Q: The target is a DUF4404 family protein from Nannocystis, possibly a single domain of it, and the binder is an antibody Fv.

Target sequence: MSHTDQLRQTLTHLHHELESVSTADPEVRGMLTQTLREIADRLSARGGEVATQPTTAIADVETVDLLRASARQFEADHPQVATAIESVVDALSRMGI

Starting design: VH: EVQLVQSGAEVKKPGSSVKVSCKASGGTFSDYEISWVRQAPGQGLEWMGGIIVILNFRNYAQKFQGRVTITADESTSTAYMELSSLRSEDTAVYYCARNEIGDLNMLESWGQGTLVTVSS VL: NFMLTQPHSVSESPGKTVTISCTRSSGSIGSSGVYWYQQRPGSAPTTVIYRNSNRPSGVPDRFSGSIDSSSNSASLTISGLKTEDEADYYCQSGDKGELYLVFGGGTKLTVL

Predicted structure:
Amino acid sequence: MSHTDQLRQTLTHLHHELESVSTADPEVRGMLTQTLREIADRLSARGGEVATQPTTAIADVETVDLLRASARQFEADHPQVATAIESVVDALSRMGI
Amino acid sequence: EVQLVQSGAEVKKPGSSVKVSCKASGGTFSDYEISWVRQAPGQGLEWMGGIIVILNFRNYAQKFQGRVTITADESTSTAYMELSSLRSEDTAVYYCARNEIGDLNMLESWGQGTLVTVSS
Amino acid sequence: NFMLTQPHSVSESPGKTVTISCTRSSGSIGSSGVYWYQQRPGSAPTTVIYRNSNRPSGVPDRFSGSIDSSSNSASLTISGLKTEDEADYYCQSGDKGELYLVFGGGTKLTVL
Repeated sequence: MSHTDQLRQTLTHLHHELESVSTADPEVRGMLTQTLREIADRLSARGGEVATQPTTAIADVETVDLLRASARQFEADHPQVATAIESVVDALSRMGI
Repeated sequence: EVQLVQSGAEVKKPGSSVKVSCKASGGTFSDYEISWVRQAPGQGLEWMGGIIVILNFRNYAQKFQGRVTITADESTSTAYMELSSLRSEDTAVYYCARNEIGDLNMLESWGQGTLVTVSS
Repeated sequence: NFMLTQPHSVSESPGKTVTISCTRSSGSIGSSGVYWYQQRPGSAPTTVIYRNSNRPSGVPDRFSGSIDSSSNSASLTISGLKTEDEADYYCQSGDKGELYLVFGGGTKLTVL
């Protein structure tokens, strides 16, 4: 499985886990959803090769730090979400982030 | 609660394309996963592919790879399935269905179906 | 890729019990969940069993699902058959962690 396929799979899994936690803080949930959308958009643009800025990374350090902070917020009440976020971080790291 | 309404029946010639729409209401469309399933006359259900709307991730069954394109328009809460290079064997009822919240493998809300007839 | 194989048809009398099998060609049956759909003529399918053995709200408890790992198969069992149970039944499973679904060939249940 390619690193691109691994990232795609971890993003899908986190989306699935977020769908199941309707009682989570809506602000944190919304911020995570937007982050997933941004990573997915950048992943698609890299594969399409029509982006005007092709050297843009899939995610930057700020994005990874946001994901890690979010994982900590979910650890107690929704450990499955925290685990899914860490899987995304791991997949990003394998792609050089 | 979630309702899916599909476009009307179509009659097509071999070699052409068809694009079927699936308009969703109820809930938040960006949270949806939409699958397309077809059923030829007297035959079984056949999964064609699907889309995870918020990620714009698509997967297709190998049989349809290269002929099917699935898209979603969040501004109109509408998913689309386009099948190209039509043949008589593509005559079928085409369903859209929403995957169950929290379960990518379960289809829960089904559209009414769209009959596509391919004949010369 | 994998296939799900069902008998083409089964029949049984009202009040009796019928079992519809669903055999997976590769990979473990049930690991990604097995789903069963009922389809009456002219209608879209509806779910009668999800994730191997669970019933959605509104589905009678005479419908049950099970897994047999030794034969790599799932079964839909309908007890106390009613004429309204006459329909096509499909098993369906997916692939782990991605949107990818496979249907069985379908089984026509006749209640005589």

How does this design sit on the target?

A: All structures and outcomes here are model predictions, so experiments might show something different. Numbering runs sequentially along each chain instead of following an antibody scheme, and binder residues carry the label VH or VL.

The site is mostly helical, and CDR-H2 supplies much of the packing. VH I52 lies against target T12, VH I54 against H15, T33 and R37, VH L55 against L11, L36 and A40, and VH F57 against R8, L11 and A40. Target R8 also forms hydrogen bonds with VH N59 and the backbone of VH R58.

In CDR-H1, VH E33 hydrogen-bonds to target H15 but sits near the like charge of E19. In CDR-H3, VH I101 rests on target E19, and the backbone of VH G102 hydrogen-bonds to H16 and E19. The framework adds a salt bridge from VH E74 to target R37. This design is our initial reference.

Q: What does VH L104P do?

A: The leucine, in CDR-H3, only grazes target T12 and H16. The mutation is predicted to be helpful, and this design becomes the reference. Proline packs against target H16, VH E33 gains a hydrogen bond to that histidine, and target H15 now meets VH I52 and VH L55 instead of VH I54. The backbone hydrogen bonds of VH G102 disappear. Proline may hold the loop in a shape whose packing outweighs that loss.

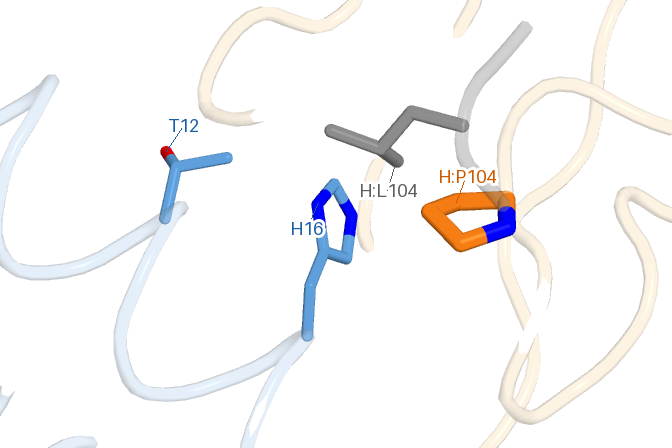
VH L104P is shown with the old side chain in gray, the new one in orange, and target T12 and H16 in blue. Throughout, dashed lines are the polar contacts of just the one model drawn; the discussion ignores those that don't recur across predictions.

Q: What about VH I54Q + VH L55Q?

A: In the reference, the isoleucine touches target T33 and R37, and the leucine touches H15, L36 and A40. The predicted effect is strongly negative, so neither is kept. The binder cannot be placed reliably, leaving no new contacts to interpret. Polar amides probably suit this partly nonpolar patch poorly, though the two mutations cannot be judged separately.

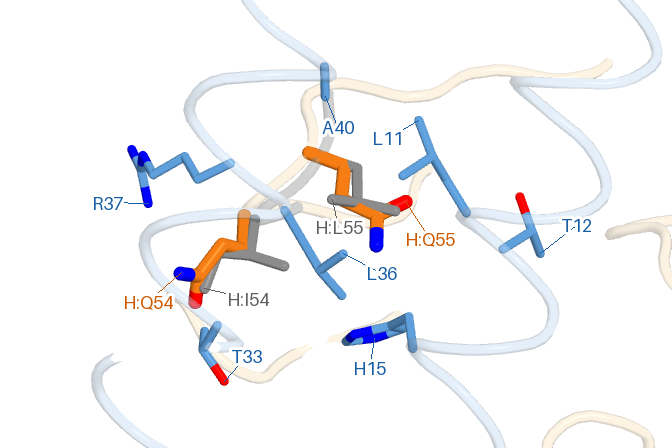
VH I54Q + VH L55Q is overlaid on the reference pose, near target H15, T33, L36, R37 and A40.

Q: How does VH F57S fare?

A: This CDR-H2 ring covers target R8, L11 and A40. Replacing it is predicted to be harmless, but brings no gain, and the reference stays. Serine hydrogen-bonds to target T12, while VH I54 loses touch with target T33. The new polar contact may compensate for the missing ring.

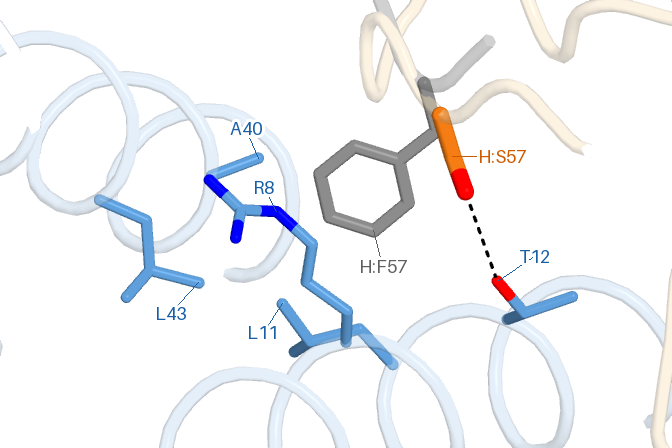
VH F57S appears beside target R8, L11, T12 and A40.

Q: And VL L99Y, in the other chain?

A: That CDR-L3 leucine has no consistent contact with the target. The design scores above the reference and replaces it, carrying VH L104P along. Tyrosine reaches target T12, H13 and H16, although VL E98 loses a hydrogen bond to target Q9. The larger aromatic side chain likely spans a gap that leucine leaves open.

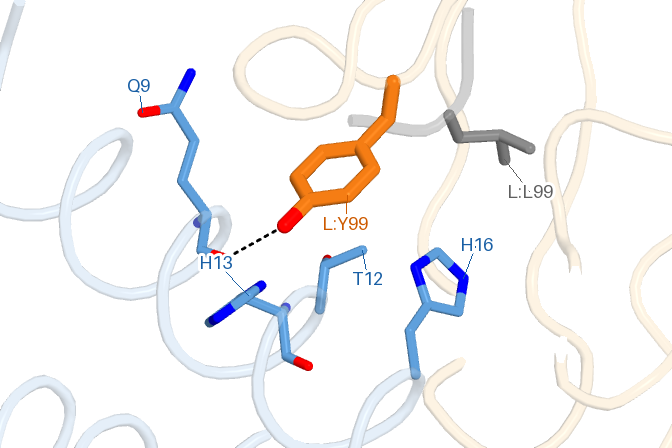
VL L99Y is drawn with target Q9, T12, H13 and H16.

Q: What happens with VH L55Y + VH G102D?

A: The leucine sits against target H15, L36 and A40, while the CDR-H3 glycine just brushes E19 and S20. The pair is predicted to be very harmful and is dropped. No dependable pose emerges. Tyrosine might crowd its site and aspartate might repel target E19, but there are no contacts to confirm either idea.

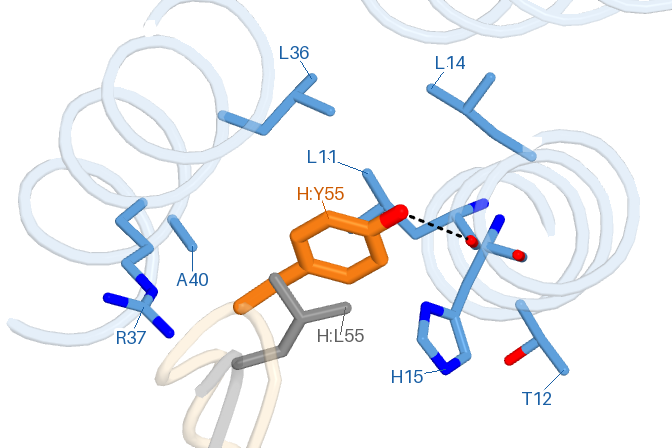
The VH L55Y part of the pair is shown among target L11, H15, L36, R37 and A40.

Q: How about VH E33H + VH I54D?

A: At this point the glutamate hydrogen-bonds to target H16, and the isoleucine leans on R37. This design scores far below the reference. Histidine keeps a hydrogen bond to target H16 and packs against it. Aspartate hydrogen-bonds to target H15 and makes a backbone hydrogen bond with R37, but lies close to E19. The pose shifts, with VH D31 meeting target E19 and VH L55 leaving target A40. Charge repulsion and disturbed packing could outweigh the new bonds.

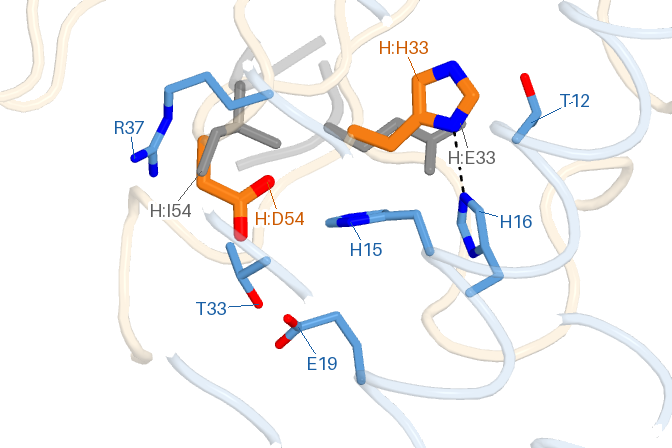
VH E33H + VH I54D is pictured with target H15, H16, E19, T33 and R37.

Q: What is the effect of VL G97A?

A: This CDR-L3 glycine makes a backbone hydrogen bond with target Q9. The predicted effect is neutral, and glycine is retained. Alanine only skims Q9, suggesting that the bond contributes little.

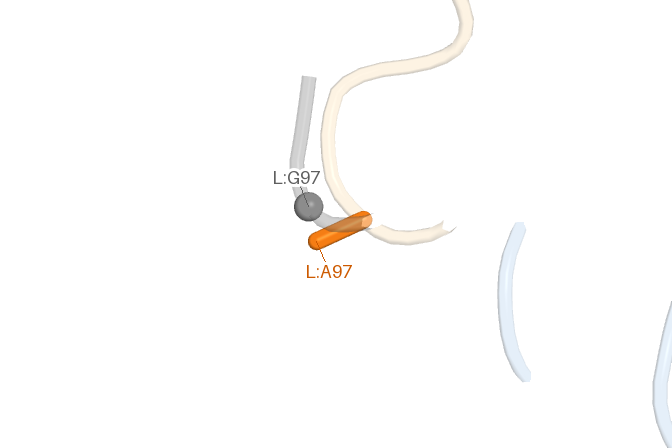
VL G97A is shown with no target residue near enough to be drawn.

Q: What does VH E33K do?

A: It replaces the glutamate that hydrogen-bonds to target H16. The mutation is predicted to be harmful and is not kept. Lysine lies along target H16 and forms a salt bridge with E19, and VL E98 regains its bond to target Q9. However, the hydrogen bond to H16 goes, as does the packing of VH I101 on target E19. Those losses may cost more than the charge pairing returns.

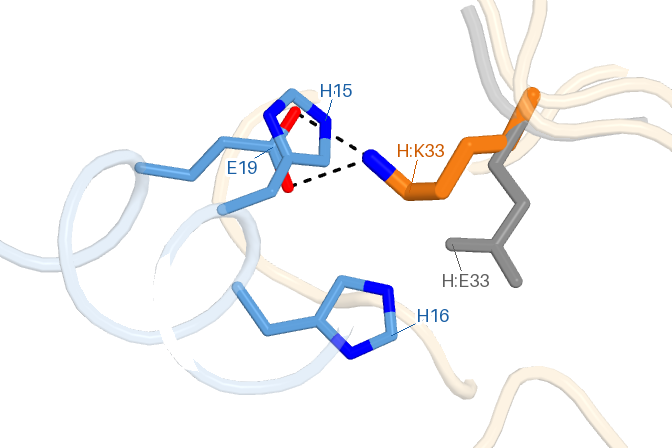
VH E33K appears with target H15, H16 and E19.

Q: And VH L55R?

A: The leucine it replaces nestles among target H15, L36 and A40. Here the predicted effect is strongly negative. The binder adopts a different pose, in which arginine forms a salt bridge with target D41 and presses against the similarly charged R37. A long, charged side chain probably cannot settle into the leucine's site.

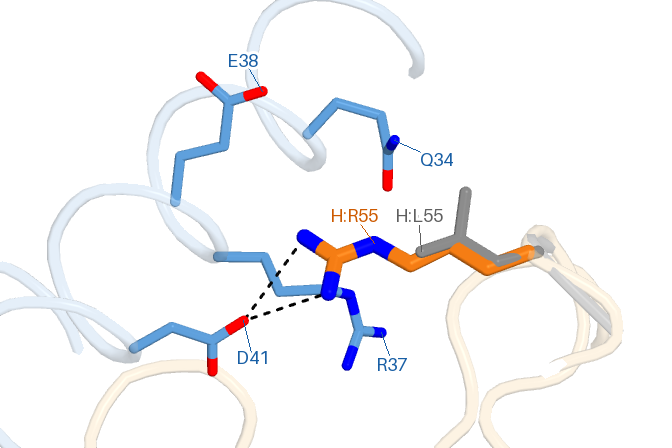
VH L55R is shown near target Q34, R37, E38 and D41, with the reference binder overlaid on the new pose.

Q: How does VH L55V compare with the reference?

A: The same contacts with target H15, L36 and A40 are involved. The design scores far below the reference. Valine makes only glancing contact with those residues and with T33 and R37. The pose shifts, separating VH I54 from target R37 and VH F57 from target R8. Being hydrophobic seems insufficient, since the shorter, beta-branched valine lacks leucine's reach.

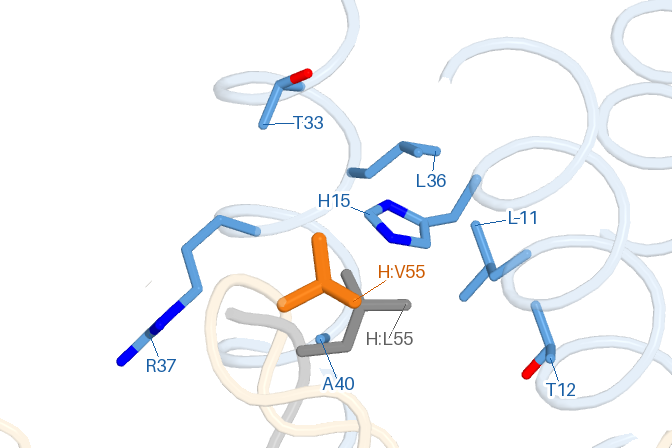
VH L55V is drawn among target H15, T33, L36, R37 and A40.

Q: What about VH I54W + VH G102L?

A: The isoleucine rests on target R37, and the glycine lightly touches E19 and S20. Together, the mutations are predicted to be very harmful. Tryptophan packs against target T33 and R37, with a hydrogen bond to H15 and a backbone hydrogen bond to R37. Leucine meets target S20, and VL E98 hydrogen-bonds to target H16. The pose also shifts, so the added bulk may gain local contacts at the expense of overall fit.

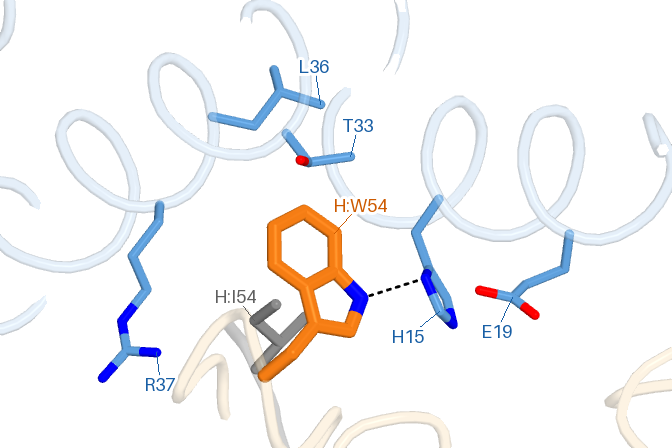
The VH I54W part of the pair appears beside target H15, E19, T33, L36 and R37.

Q: How does VH I54L + VH L55Y turn out?

A: The original pair touches target R37 through the isoleucine, and H15, L36 and A40 through the leucine. The predicted effect is strongly negative. The new VH L54 meets target T33 and makes a backbone hydrogen bond with R37. Tyrosine contacts target H15, T33, L36 and R37 but misses A40, and VH F57 loses target R8. The ring may seat the loop less well, though this design alone cannot assign blame.

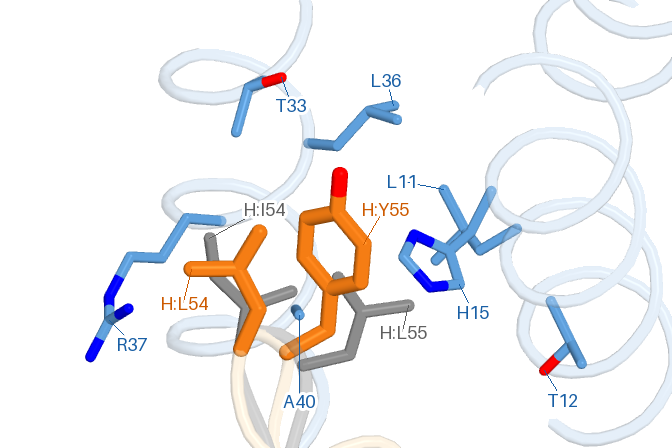
VH I54L + VH L55Y is shown with target H15, T33, L36, R37 and A40.

Q: What happens with VH L55F?

A: Again, leucine starts out against target H15, L36 and A40. The design scores below the reference, though less severely than the valine or arginine designs. Phenylalanine keeps those contacts and adds target L11 and R37. VH D31 reaches target E19, while VH I52 loses target H15. The ring probably has suitable chemistry but enough bulk to disturb its neighbors.

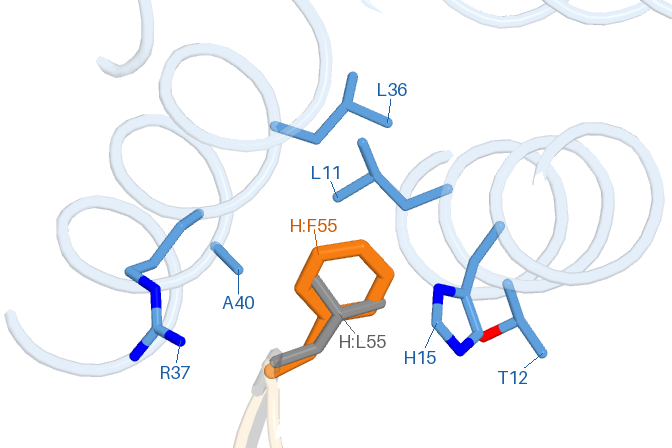
VH L55F is pictured among target L11, H15, L36, R37 and A40.

Q: And VH I54Y + VH G102F?

A: These replace the isoleucine on target R37 and the glycine at the edge of E19 and S20. The combination is predicted to be very harmful. Tyrosine lies against target H15, T33 and R37 and hydrogen-bonds to H15, while phenylalanine covers E19 and S20. These contacts look reasonable and do not explain the result.

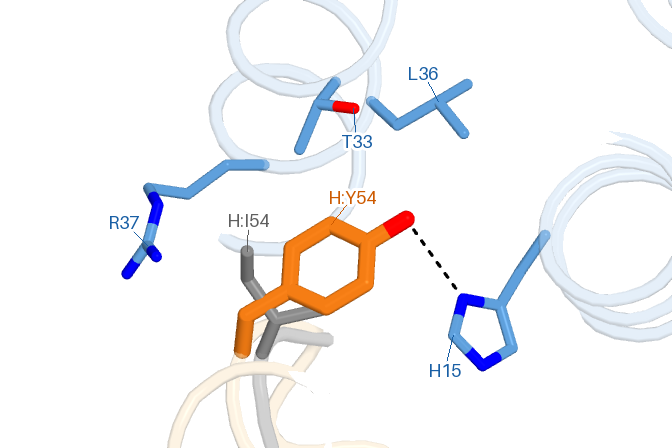
The VH I54Y part of the pair is drawn with target H15, T33, L36 and R37.

Q: What does VH L55Y do by itself?

A: Only the leucine facing target H15, L36 and A40 changes. The design scores far below the reference, which keeps its leucine. Tyrosine touches target H15, T33, L36 and R37, and VL E98 gains packing and a hydrogen bond with target H16. Unlike phenylalanine, tyrosine loses A40, perhaps because its hydroxyl is hard to accommodate. This mutation alone could account for the poor showing of both pairs containing it.

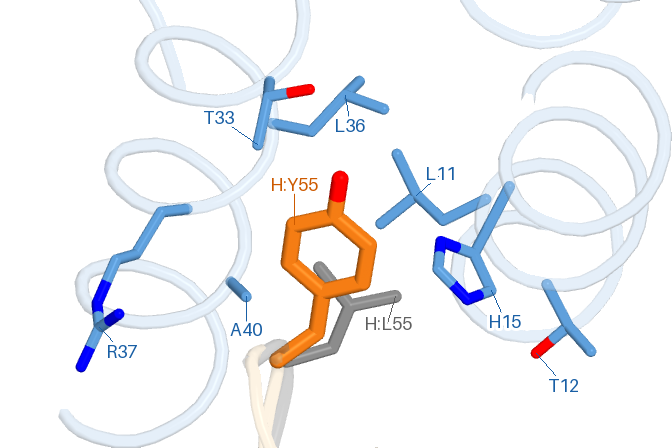
VH L55Y appears among target H15, T33, L36, R37 and A40.

Q: How about VH F57L + VH I101P?

A: The phenylalanine lies on target R8, L11 and A40, and the CDR-H3 isoleucine on E19. The predicted effect is positive, and this design becomes the reference. Leucine keeps the ring's contacts and adds target T12, while proline hardly reaches E19. VH N59 gains a hydrogen bond to target T12, and VH L55 takes over packing on target R37 from VH I54 while losing target A40. A closer fit around T12 or a stiffer CDR-H3 could be responsible, but neither mutation is tested alone.

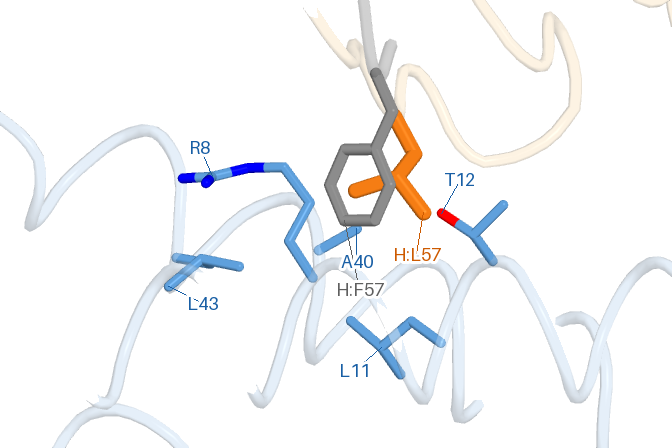
The VH F57L part of the pair is shown beside target R8, L11, T12 and A40.

Q: What does VL E98P do?

A: In the reference, this CDR-L3 glutamate has no lasting contact with the target. The mutation is predicted to be harmless, with no clear benefit, and is not carried forward. Proline only brushes target M1 and Q9, which suggests a peripheral position.

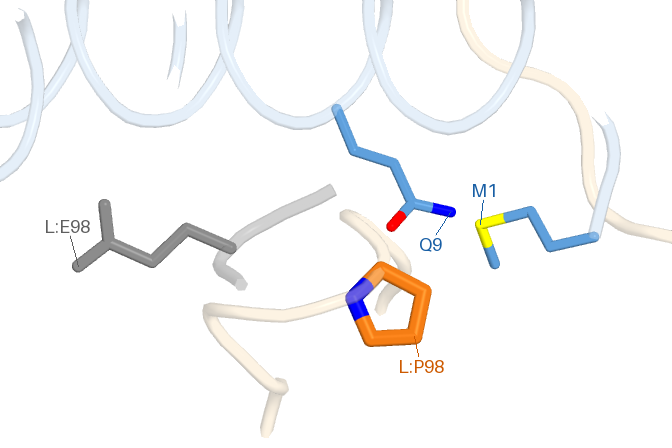
VL E98P is drawn near target M1 and Q9, with the reference binder overlaid on the new pose.

Q: Which design is best overall?

A: The one carrying VH F57L + VH I101P + VH L104P + VL L99Y. It scores far above the starting design, and its interface is predicted with confidence.

Final design: VH: EVQLVQSGAEVKKPGSSVKVSCKASGGTFSDYEISWVRQAPGQGLEWMGGIIVILNLRNYAQKFQGRVTITADESTSTAYMELSSLRSEDTAVYYCARNEPGDPNMLESWGQGTLVTVSS VL: NFMLTQPHSVSESPGKTVTISCTRSSGSIGSSGVYWYQQRPGSAPTTVIYRNSNRPSGVPDRFSGSIDSSSNSASLTISGLKTEDEADYYCQSGDKGEYYLVFGGGTKLTVL

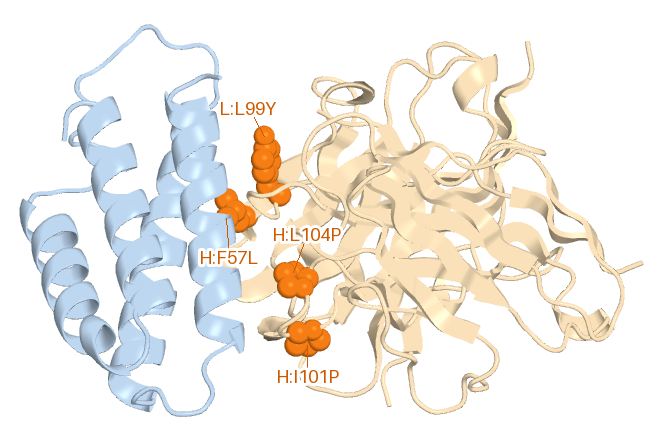
The whole final complex is shown with the target in pale blue, the binder in pale orange, and side chains that differ from the start as orange spheres.

Q: What does this target want from a binder?

A: The predictions favor medium-sized aliphatic side chains in CDR-H2, laid against the target's helices. VH L55, on target H15, L36 and R37 in the final design, is the clearest case, since the shorter, aromatic and charged replacements all score below leucine. Beside it, VH I52 covers target T12 and H15, and VH I54 meets T33 and R37. Isoleucine remains favored at VH 54, though its replacements appear only in pairs. VH 57 is more tolerant, accepting serine or phenylalanine, with leucine in the best design.

Around this core, the predictions favor proline at VH 104 against target H16, and tyrosine at VL 99, which reaches the helix and ends up on target Q9. They also favor keeping VH E33 and its hydrogen bond to target H16, despite the nearby E19. VH N59 bonds to target T12 and VH E74 pairs with target R37, though neither is varied.

The things to avoid are charge, polarity or a change of size at VH 55, and enlarging VH 54 and VH 102 together. In these predictions, an extra contact or salt bridge is no guarantee of a better design.